# Mutational analysis of a minibinder against a bacterial NIL domain-containing protein

The target is a bacterial NIL domain-containing protein.

Target sequence: MSATIRKLTMSFPQKLIREPILHNISMKFGVVFNISRANVNDEMGYLELSLEGTDEALDQAIKYLSERGVTITES

Starting minibinder sequence: SKKERVYKRMMRMAKKRLKKAKKEGKKAVEKANEEMEKVMEEEVEDKSEEAKEAKKTLKKQANNAMKNYENPENAISILFILYTQFLMHFL

Computed backbone of the complex, before any changes:
Amino acid sequence: MSATIRKLTMSFPQKLIREPILHNISMKFGVVFNISRANVNDEMGYLELSLEGTDEALDQAIKYLSERGVTITES
Amino acid sequence: SKKERVYKRMMRMAKKRLKKAKKEGKKAVEKANEEMEKVMEEEVEDKSEEAKEAKKTLKKQANNAMKNYENPENAISILFILYTQFLMHFL
């Protein structure tokens, strides 16, 4: 098992910004996130970010985000 | 609630700086970071090692975002997300 980097595009209802979902995936699964692009308006948010971690941790993080209502596309 | 009041303050600040970003560029980004950092220092009382490490990571990520002088709107949006994620966890 070795660390990998996945690049993701995320969109989500603006209300999810009030939830610390990125902080939570770092704390819960030990992944490191880096944001390369962001756009936020009154209705939704858009992020391009990288996640670094083991494949298992990244799978868990992506599942967590999807369960919270984040639409994820892996690039 | 305190979280909602602080969130609304952060959003107003971000919108204000985004409106000025095209004209002011780097200056708008630097001001946004200063204002958001001030909110963090004023509102967050958590002094745990967890909070200290999270602040260190936040400052590193914020500094990286501010290096993108050619896209100030993107930098401000990233800063808003970074600081707001920290605040929503530690408030």

All structures and binding effects described here are computational predictions, not measurements.

## 1. Y7F and I81V

In the starting design, Tyr7 on helix 1 hydrogen-bonds to target Gln14 and rests against Ile17 and Arg18. Binder Ile81, on helix 4, meets a hydrophobic patch formed by target Ile17, Ile35, Val40 and Leu47. The candidate scores above the starting design and becomes the baseline. Phe7 gives up the hydrogen bond but keeps its packing, while Val81 touches only Ile35 and Leu47. The smaller valine may let helix 4 settle better, although neither mutation is tested alone.

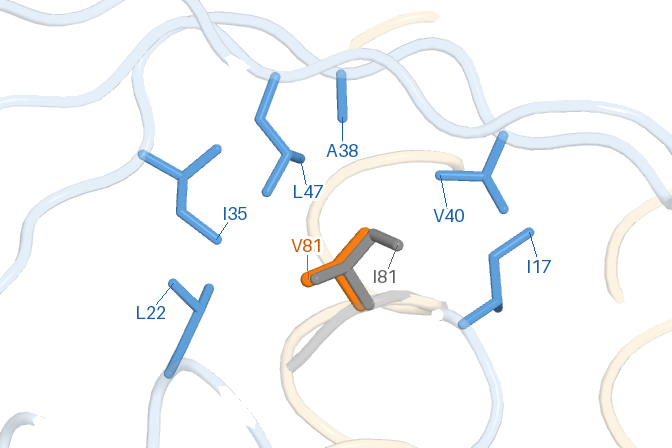
I81V beside target Ile17, Ile35, Val40 and Leu47, with the old side chain in gray, the new one in orange and target residues in blue. Throughout, dashed lines are the polar contacts of just the one model drawn; the text counts only contacts that most of the models share.

## 2. F7L and I78L

Binder Phe7 contacts target Ile17 and Arg18, and Ile78 on helix 4 lies across the target strand at Ile35 and Ser36. Computed binding goes down sharply. Leu7 retains only Arg18, and Leu78 only Ile35. Since leucine and isoleucine are equal in size, any cost at position 78 probably reflects shape.

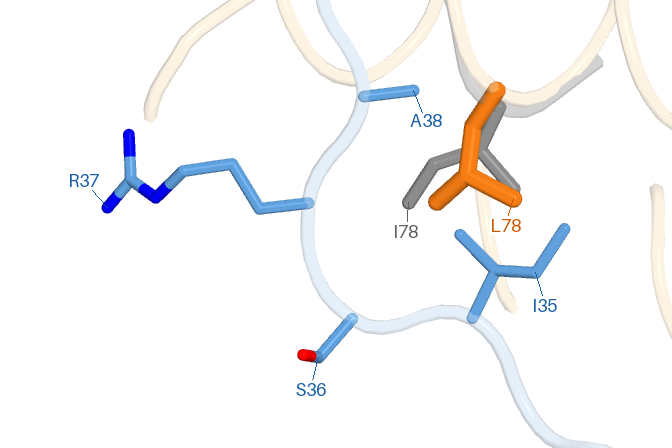
I78L with target Ile35, Ser36 and Arg37.

## 3. R17Q and K67E

Neither binder Arg17 on helix 1 nor Lys67 on helix 3 contacts the target consistently. The candidate scores level with the baseline and is not retained. The new side chains also stay clear of the target, which probably explains why the altered charge matters so little.

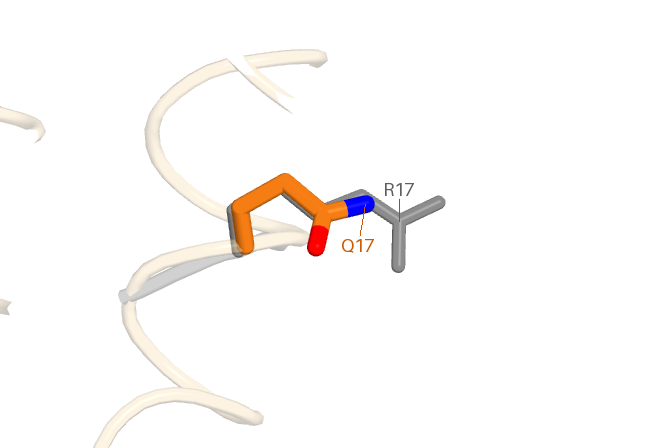
R17Q, with no target residue near enough to draw.

## 4. Q85V and H89L

On helix 4, Gln85 hydrogen-bonds to the target backbone at Glu19, Ile21, Leu22 and His23, while binder His89 leans on target Pro20 and His23. The modelled interaction gets much weaker, and no reliable binding arrangement emerges. A valine side chain cannot form hydrogen bonds, so losing the glutamine amide is a likely cause, though Leu89 may contribute.

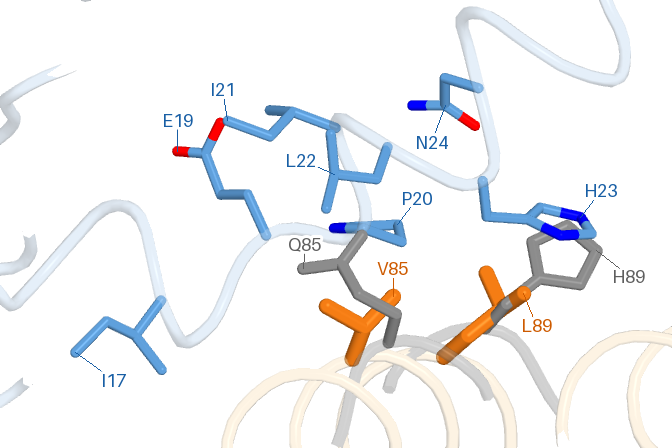
Q85V and H89L with the target segment from Glu19 to Asn24.

## 5. F7L and Q85K

This candidate replaces both the Phe7 ring, which touches target Ile17 and Arg18, and the backbone-binding amide of binder Gln85. It scores far below the baseline, and its position on the target is uncertain. Lysine can donate hydrogen bonds but cannot accept them, so it probably cannot reproduce the glutamine network. Leu7 may share the blame.

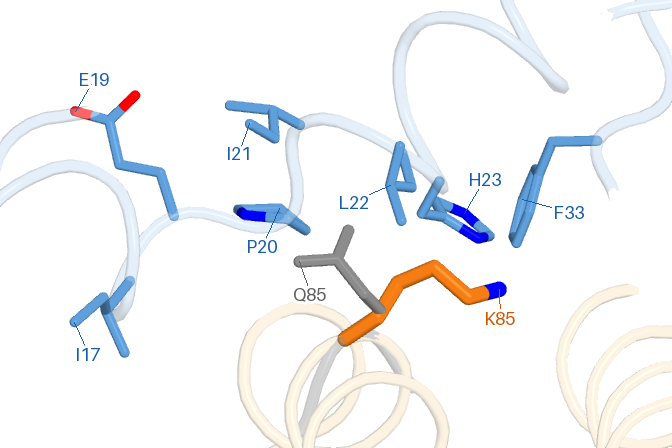
Q85K with target Glu19, Pro20, Ile21, Leu22 and His23.

## 6. Y69N and H89Y

Binder Tyr69 lies in a loop without lasting target contact, whereas His89 meets target Pro20 and His23. Computed binding goes up, and both mutations enter the baseline. Asn69 grazes target Ser36, Tyr89 keeps the histidine's partners, and binder Phe80 regains contact with target Ile17. The larger ring may cover Pro20 and His23 better, but the gain cannot be assigned to either mutation.

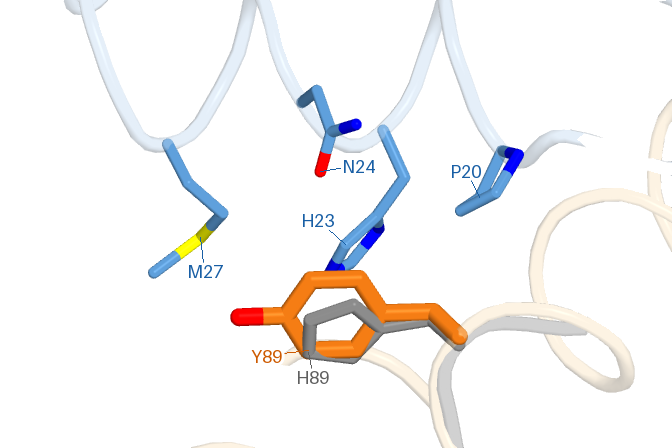
H89Y with target Pro20, His23, Asn24 and Met27.

## 7. K16R and M88A

Binder Lys16 on helix 1 has no stable partner on the target, and Met88 on helix 4 rests on target Arg18 and Pro20. The modelled interaction is essentially unchanged, so the baseline stands. Arg16 remains unengaged, while Ala88 touches Arg18, Glu19 and Pro20. A methyl group appears sufficient against this part of the target.

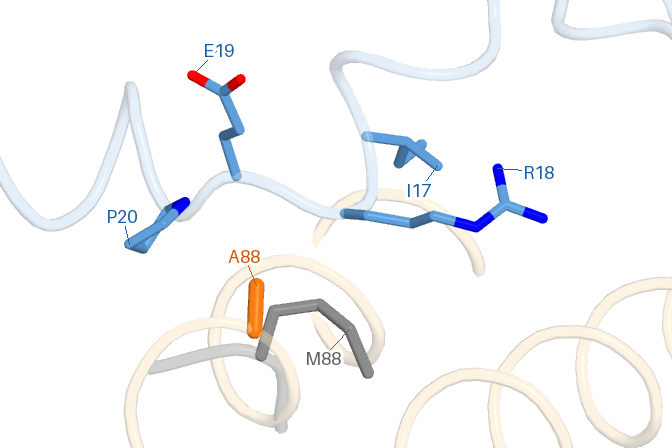
M88A with target Arg18, Glu19 and Pro20.

## 8. M88A and Y89H

Binder Met88 and Tyr89 share target Pro20, with the former also touching Arg18 and the latter His23. This pair of mutations scores about the same as the baseline and is set aside. Ala88 again adds Glu19, and His89 keeps Pro20 and His23. Either ring seems adequate here, which cautions against crediting tyrosine alone for the gain in candidate 6.

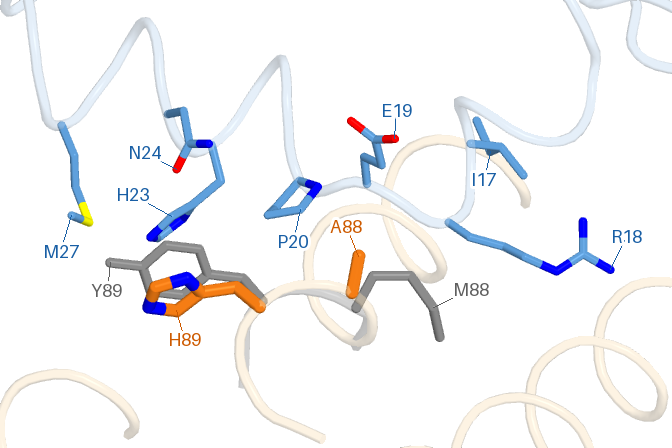
M88A and Y89H with target Arg18, Glu19, Pro20 and His23.

## 9. M11L and Q85R

Met11 on helix 1 only brushes target Asn41 and Asp42, while binder Gln85 holds the target backbone around Pro20. Computed binding drops steeply. Leu11 packs against Val40, Asn41 and Asp42, but Arg85 merely touches Leu22, without the backbone hydrogen bonds. The salt bridge from binder Lys15 to target Asp42 also disappears. Arginine is probably too long to stand in for the glutamine.

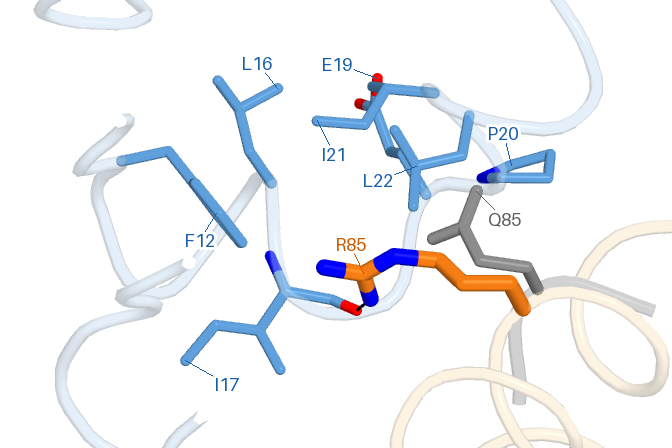
Q85R with target Glu19, Pro20, Ile21 and Leu22.

## 10. S77N and Y89F

Ser77 on helix 4 contacts target Ala38, and binder Tyr89 covers target Pro20 and His23. The modelled interaction holds steady, and neither mutation is kept. Asn77 hydrogen-bonds to the backbone of Ala38 and Val40, while Phe89 preserves the ring's contacts. The tyrosine hydroxyl seems dispensable, and the new hydrogen bonds may only repay the cost of shedding water.

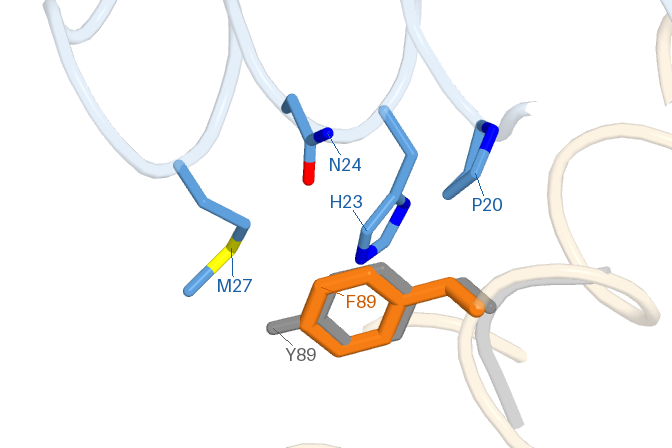
Y89F with target Pro20, His23 and Met27.

## 11. Q61T and Y89T

Gln61 on helix 3 touches target Phe33 and hydrogen-bonds to its backbone, and binder Tyr89 lies against target Pro20 and His23. The candidate scores below the baseline. Thr61 loses steady contact, and Thr89 reaches only His23. Threonine is plausibly too short at one or both sites.

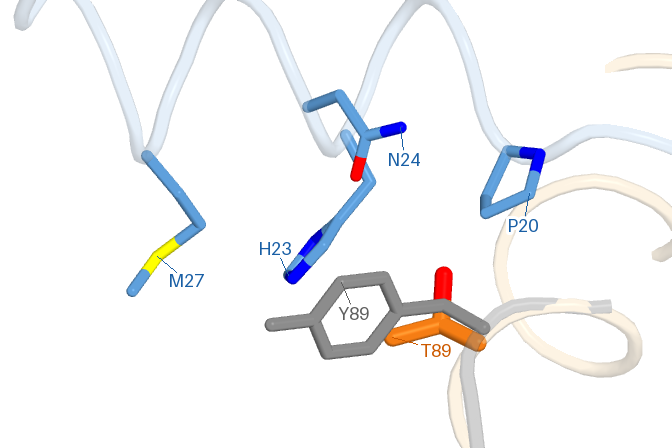
Y89T with target Pro20, His23 and Asn24.

## 12. F7I and I78V

Binder Phe7 meets target Ile17 and Arg18, while Ile78 spans target Ile35, Ser36 and Arg37. Computed binding stays about level, leaving the baseline in place. Ile7 keeps both partners, and Val78 keeps Ile35 and Arg37. The contrast with the leucines of candidate 2 suggests that position 78 prefers a β-branched side chain, one that forks close to the backbone. Position 7 appears not to need a ring.

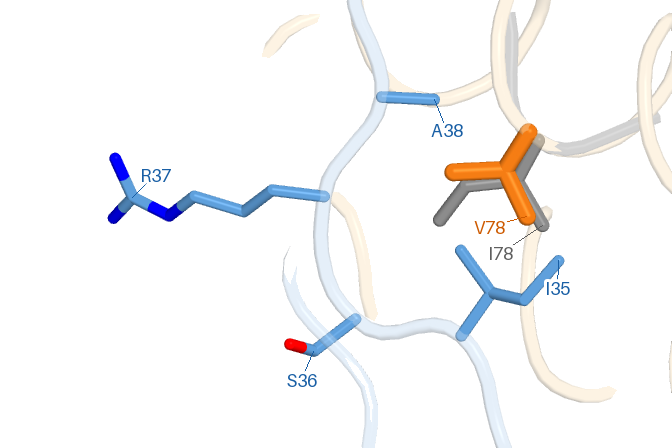
I78V with target Ile35, Ser36 and Arg37.

## 13. M11Y and Y89D

Binder Met11 lightly contacts target Asn41 and Asp42, and Tyr89 rests on target Pro20 and His23. The modelled interaction gets weaker. Tyr11 packs against Val40, Asn41 and Asp42, but the salt bridge from binder Lys15 is lost. Asp89 keeps both partners and hydrogen-bonds to His23. Bulk at position 11 may displace the salt bridge, and a carboxylate probably suits the proline surface less well than a ring.

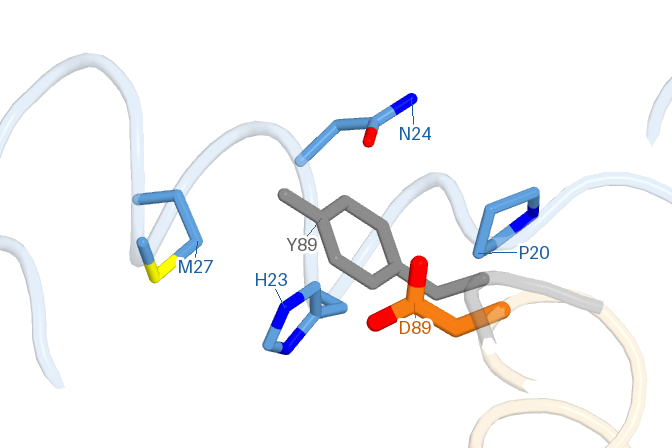
Y89D with target Pro20, His23 and Asn24.

## 14. A14L and M88A

Ala14 on helix 1 makes no regular target contact, and binder Met88 touches target Arg18 and Pro20. The candidate scores above the baseline and replaces it. Leu14 just reaches target Val40, Ala88 contacts Arg18, Glu19 and Pro20, and binder Gln85 trades its backbone bond to His23 for one to Ile17. Because M88A appears in two neutral candidates, Leu14 or the combination is the likelier source of the gain. So light a contact does not fully explain it.

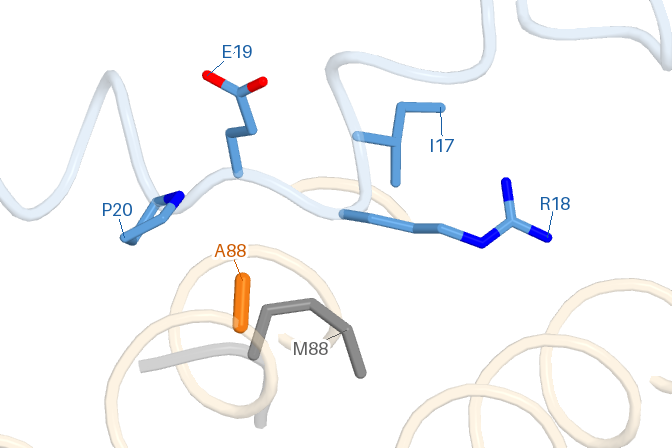
M88A with target Ile17, Arg18, Glu19 and Pro20.

## 15. V81L and Y89F

Binder Val81 sits against target Ile35 and Leu47, and Tyr89 against target Pro20 and His23. Computed binding goes down. Leu81 exchanges Ile35 for Val40, while Phe89 adds target Met27. As candidate 10 tolerates Phe89, the leucine is the likelier cause. Together with candidate 1, this suggests that the hydrophobic patch best accommodates a compact side chain.

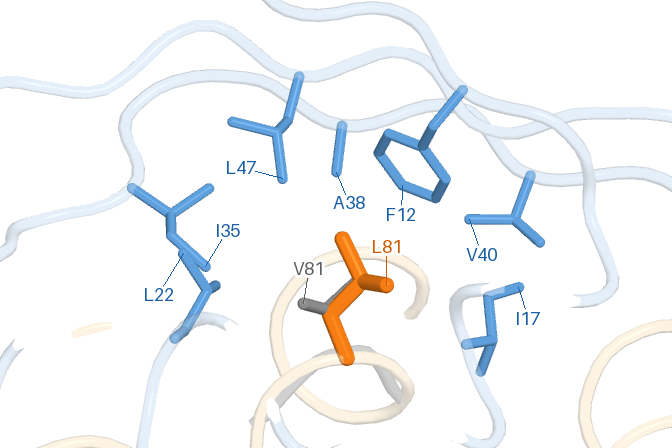
V81L with target Ile35, Val40 and Leu47.

## 16. M11A and I78Y

In the current baseline, Met11 touches target Asn41, and binder Ile78 covers target Ile35, Ser36 and Arg37. The candidate scores far below it. Ala11 only grazes target Gln14. Tyr78 hydrogen-bonds to the Ile35 backbone but loses Ser36 and Arg37, and binder Asn74 loses its bond to the Ser36 backbone. The large ring probably disturbs the fit along the strand, though Ala11 may also cost something.

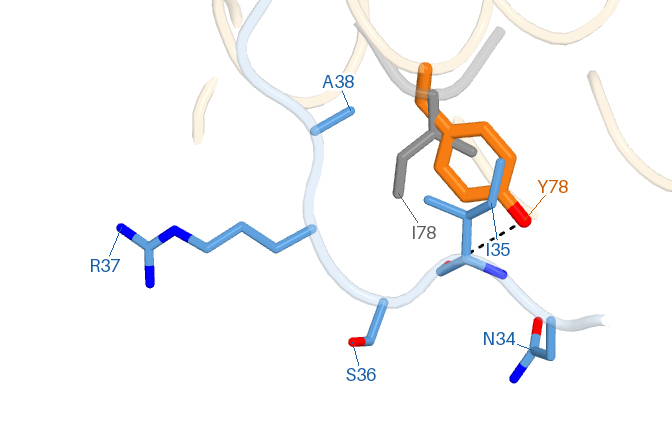
I78Y with target Asn34, Ile35, Ser36 and Arg37.

## 17. I78E and Y89W

Binder Ile78 packs along the target strand from Ile35 to Arg37, and Tyr89 against target Pro20 and His23. The modelled interaction becomes much weaker. Trp89 adds Met27 and a hydrogen bond to His23, but Glu78 retains only Ile35 and forms no salt bridge with Arg37. Binder Asn74 also loses its hold on Ser36 and Arg37. A charge against hydrophobic Ile35 is the likelier problem, although tryptophan is not tested separately.

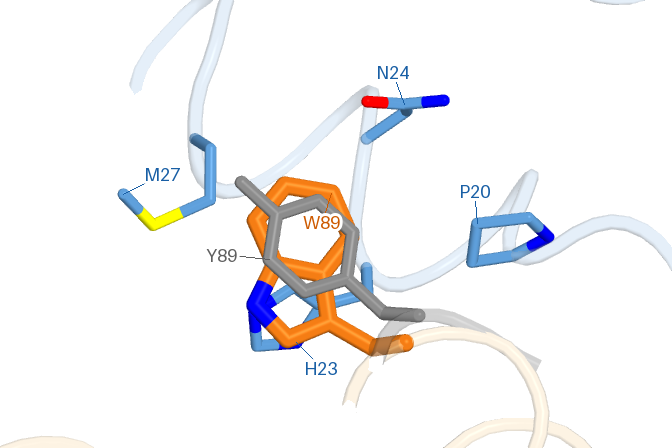
Y89W with target Pro20, His23 and Met27.

## 18. M11K and F90D

Binder Met11 contacts target Asn41, and Phe90, near the end of helix 4, contacts target His23. Computed binding falls. Lys11 forms a salt bridge with target Asp42, while Asp90 has no persistent partner. An exposed salt bridge often contributes little, and this one may not make up for the lost aromatic packing.

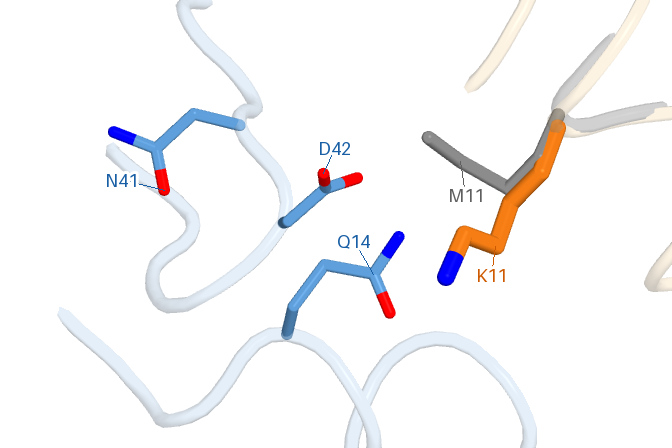
M11K with target Gln14, Asn41 and Asp42.

## 19. M11V and A88G

Binder Met11 meets target Asn41, while Ala88 fits against target Arg18, Glu19 and Pro20. This candidate scores far below the baseline. Val11 only skims target Gln14, Gly88 scarcely reaches Arg18 and Pro20, and binder Phe90 loses target His23. Glycine removes the packing methyl group and may loosen the end of the helix, although Val11 could contribute too.

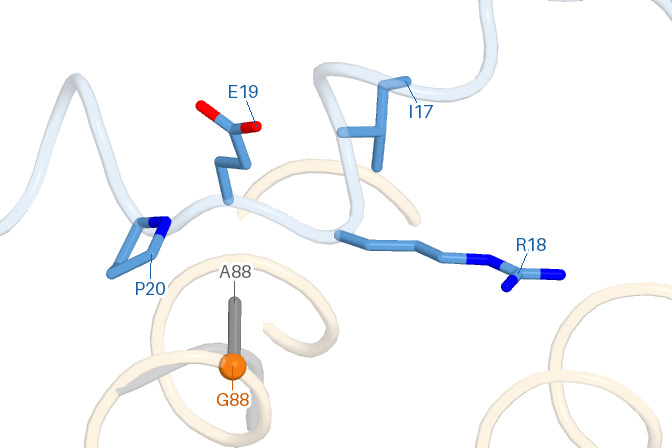
A88G with target Arg18, Glu19 and Pro20.

## What the predictions favor

The best design is candidate 14, which carries Y7F, A14L, Y69N, I81V, M88A and H89Y. It scores far above the starting design, with a confidently predicted interface.

Final sequence: SKKERVFKRMMRMLKKRLKKAKKEGKKAVEKANEEMEKVMEEEVEDKSEEAKEAKKTLKKQANNAMKNNENPENAISILFVLYTQFLAYFL

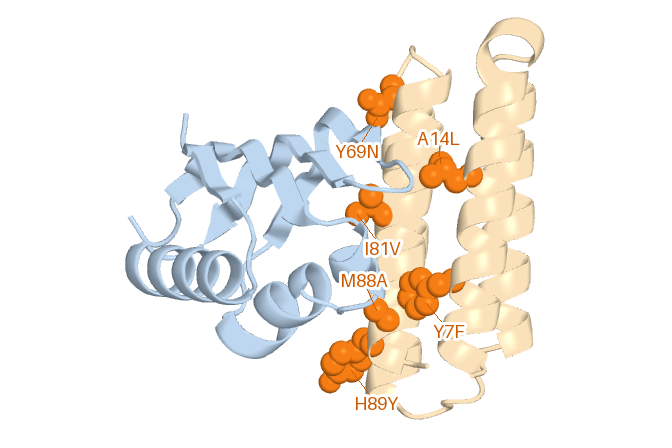
The final complex, with the target in pale blue, the binder in pale orange and side chains that differ from the start as orange spheres.

Helix 4 carries most of the interface. The predictions favor glutamine at binder position 85, where its amide bonds to the target backbone at Ile17, Glu19, Ile21 and Leu22. Every candidate with valine, lysine or arginine there scores far lower, albeit always with a second mutation. Along the target strand, binder Asn74 bonds to the backbone of Ser36 and Ala38. Small β-branched hydrophobic residues suit the neighbouring positions: isoleucine or valine at 78, facing target Ile35, and valine at 81, facing Ile35 and Leu47. Leucine at either site, and tyrosine or glutamate at 78, are best avoided.

Around target Pro20 and His23, the predictions favor alanine or methionine over glycine at binder position 88. They favor a tyrosine, phenylalanine or histidine ring over threonine or aspartate at 89, and phenylalanine over aspartate at 90.

On helix 1, phenylalanine or isoleucine serves at position 7, against target Arg18. Leucine is favored at 14, and Lys15 supplies the salt bridge to target Asp42. Met11 is best left in place, since every candidate that replaces it scores lower, though none isolates its effect. Overall, the predictions favor side chains that fit closely and preserve the backbone hydrogen bonds over those that simply add bulk or new contacts.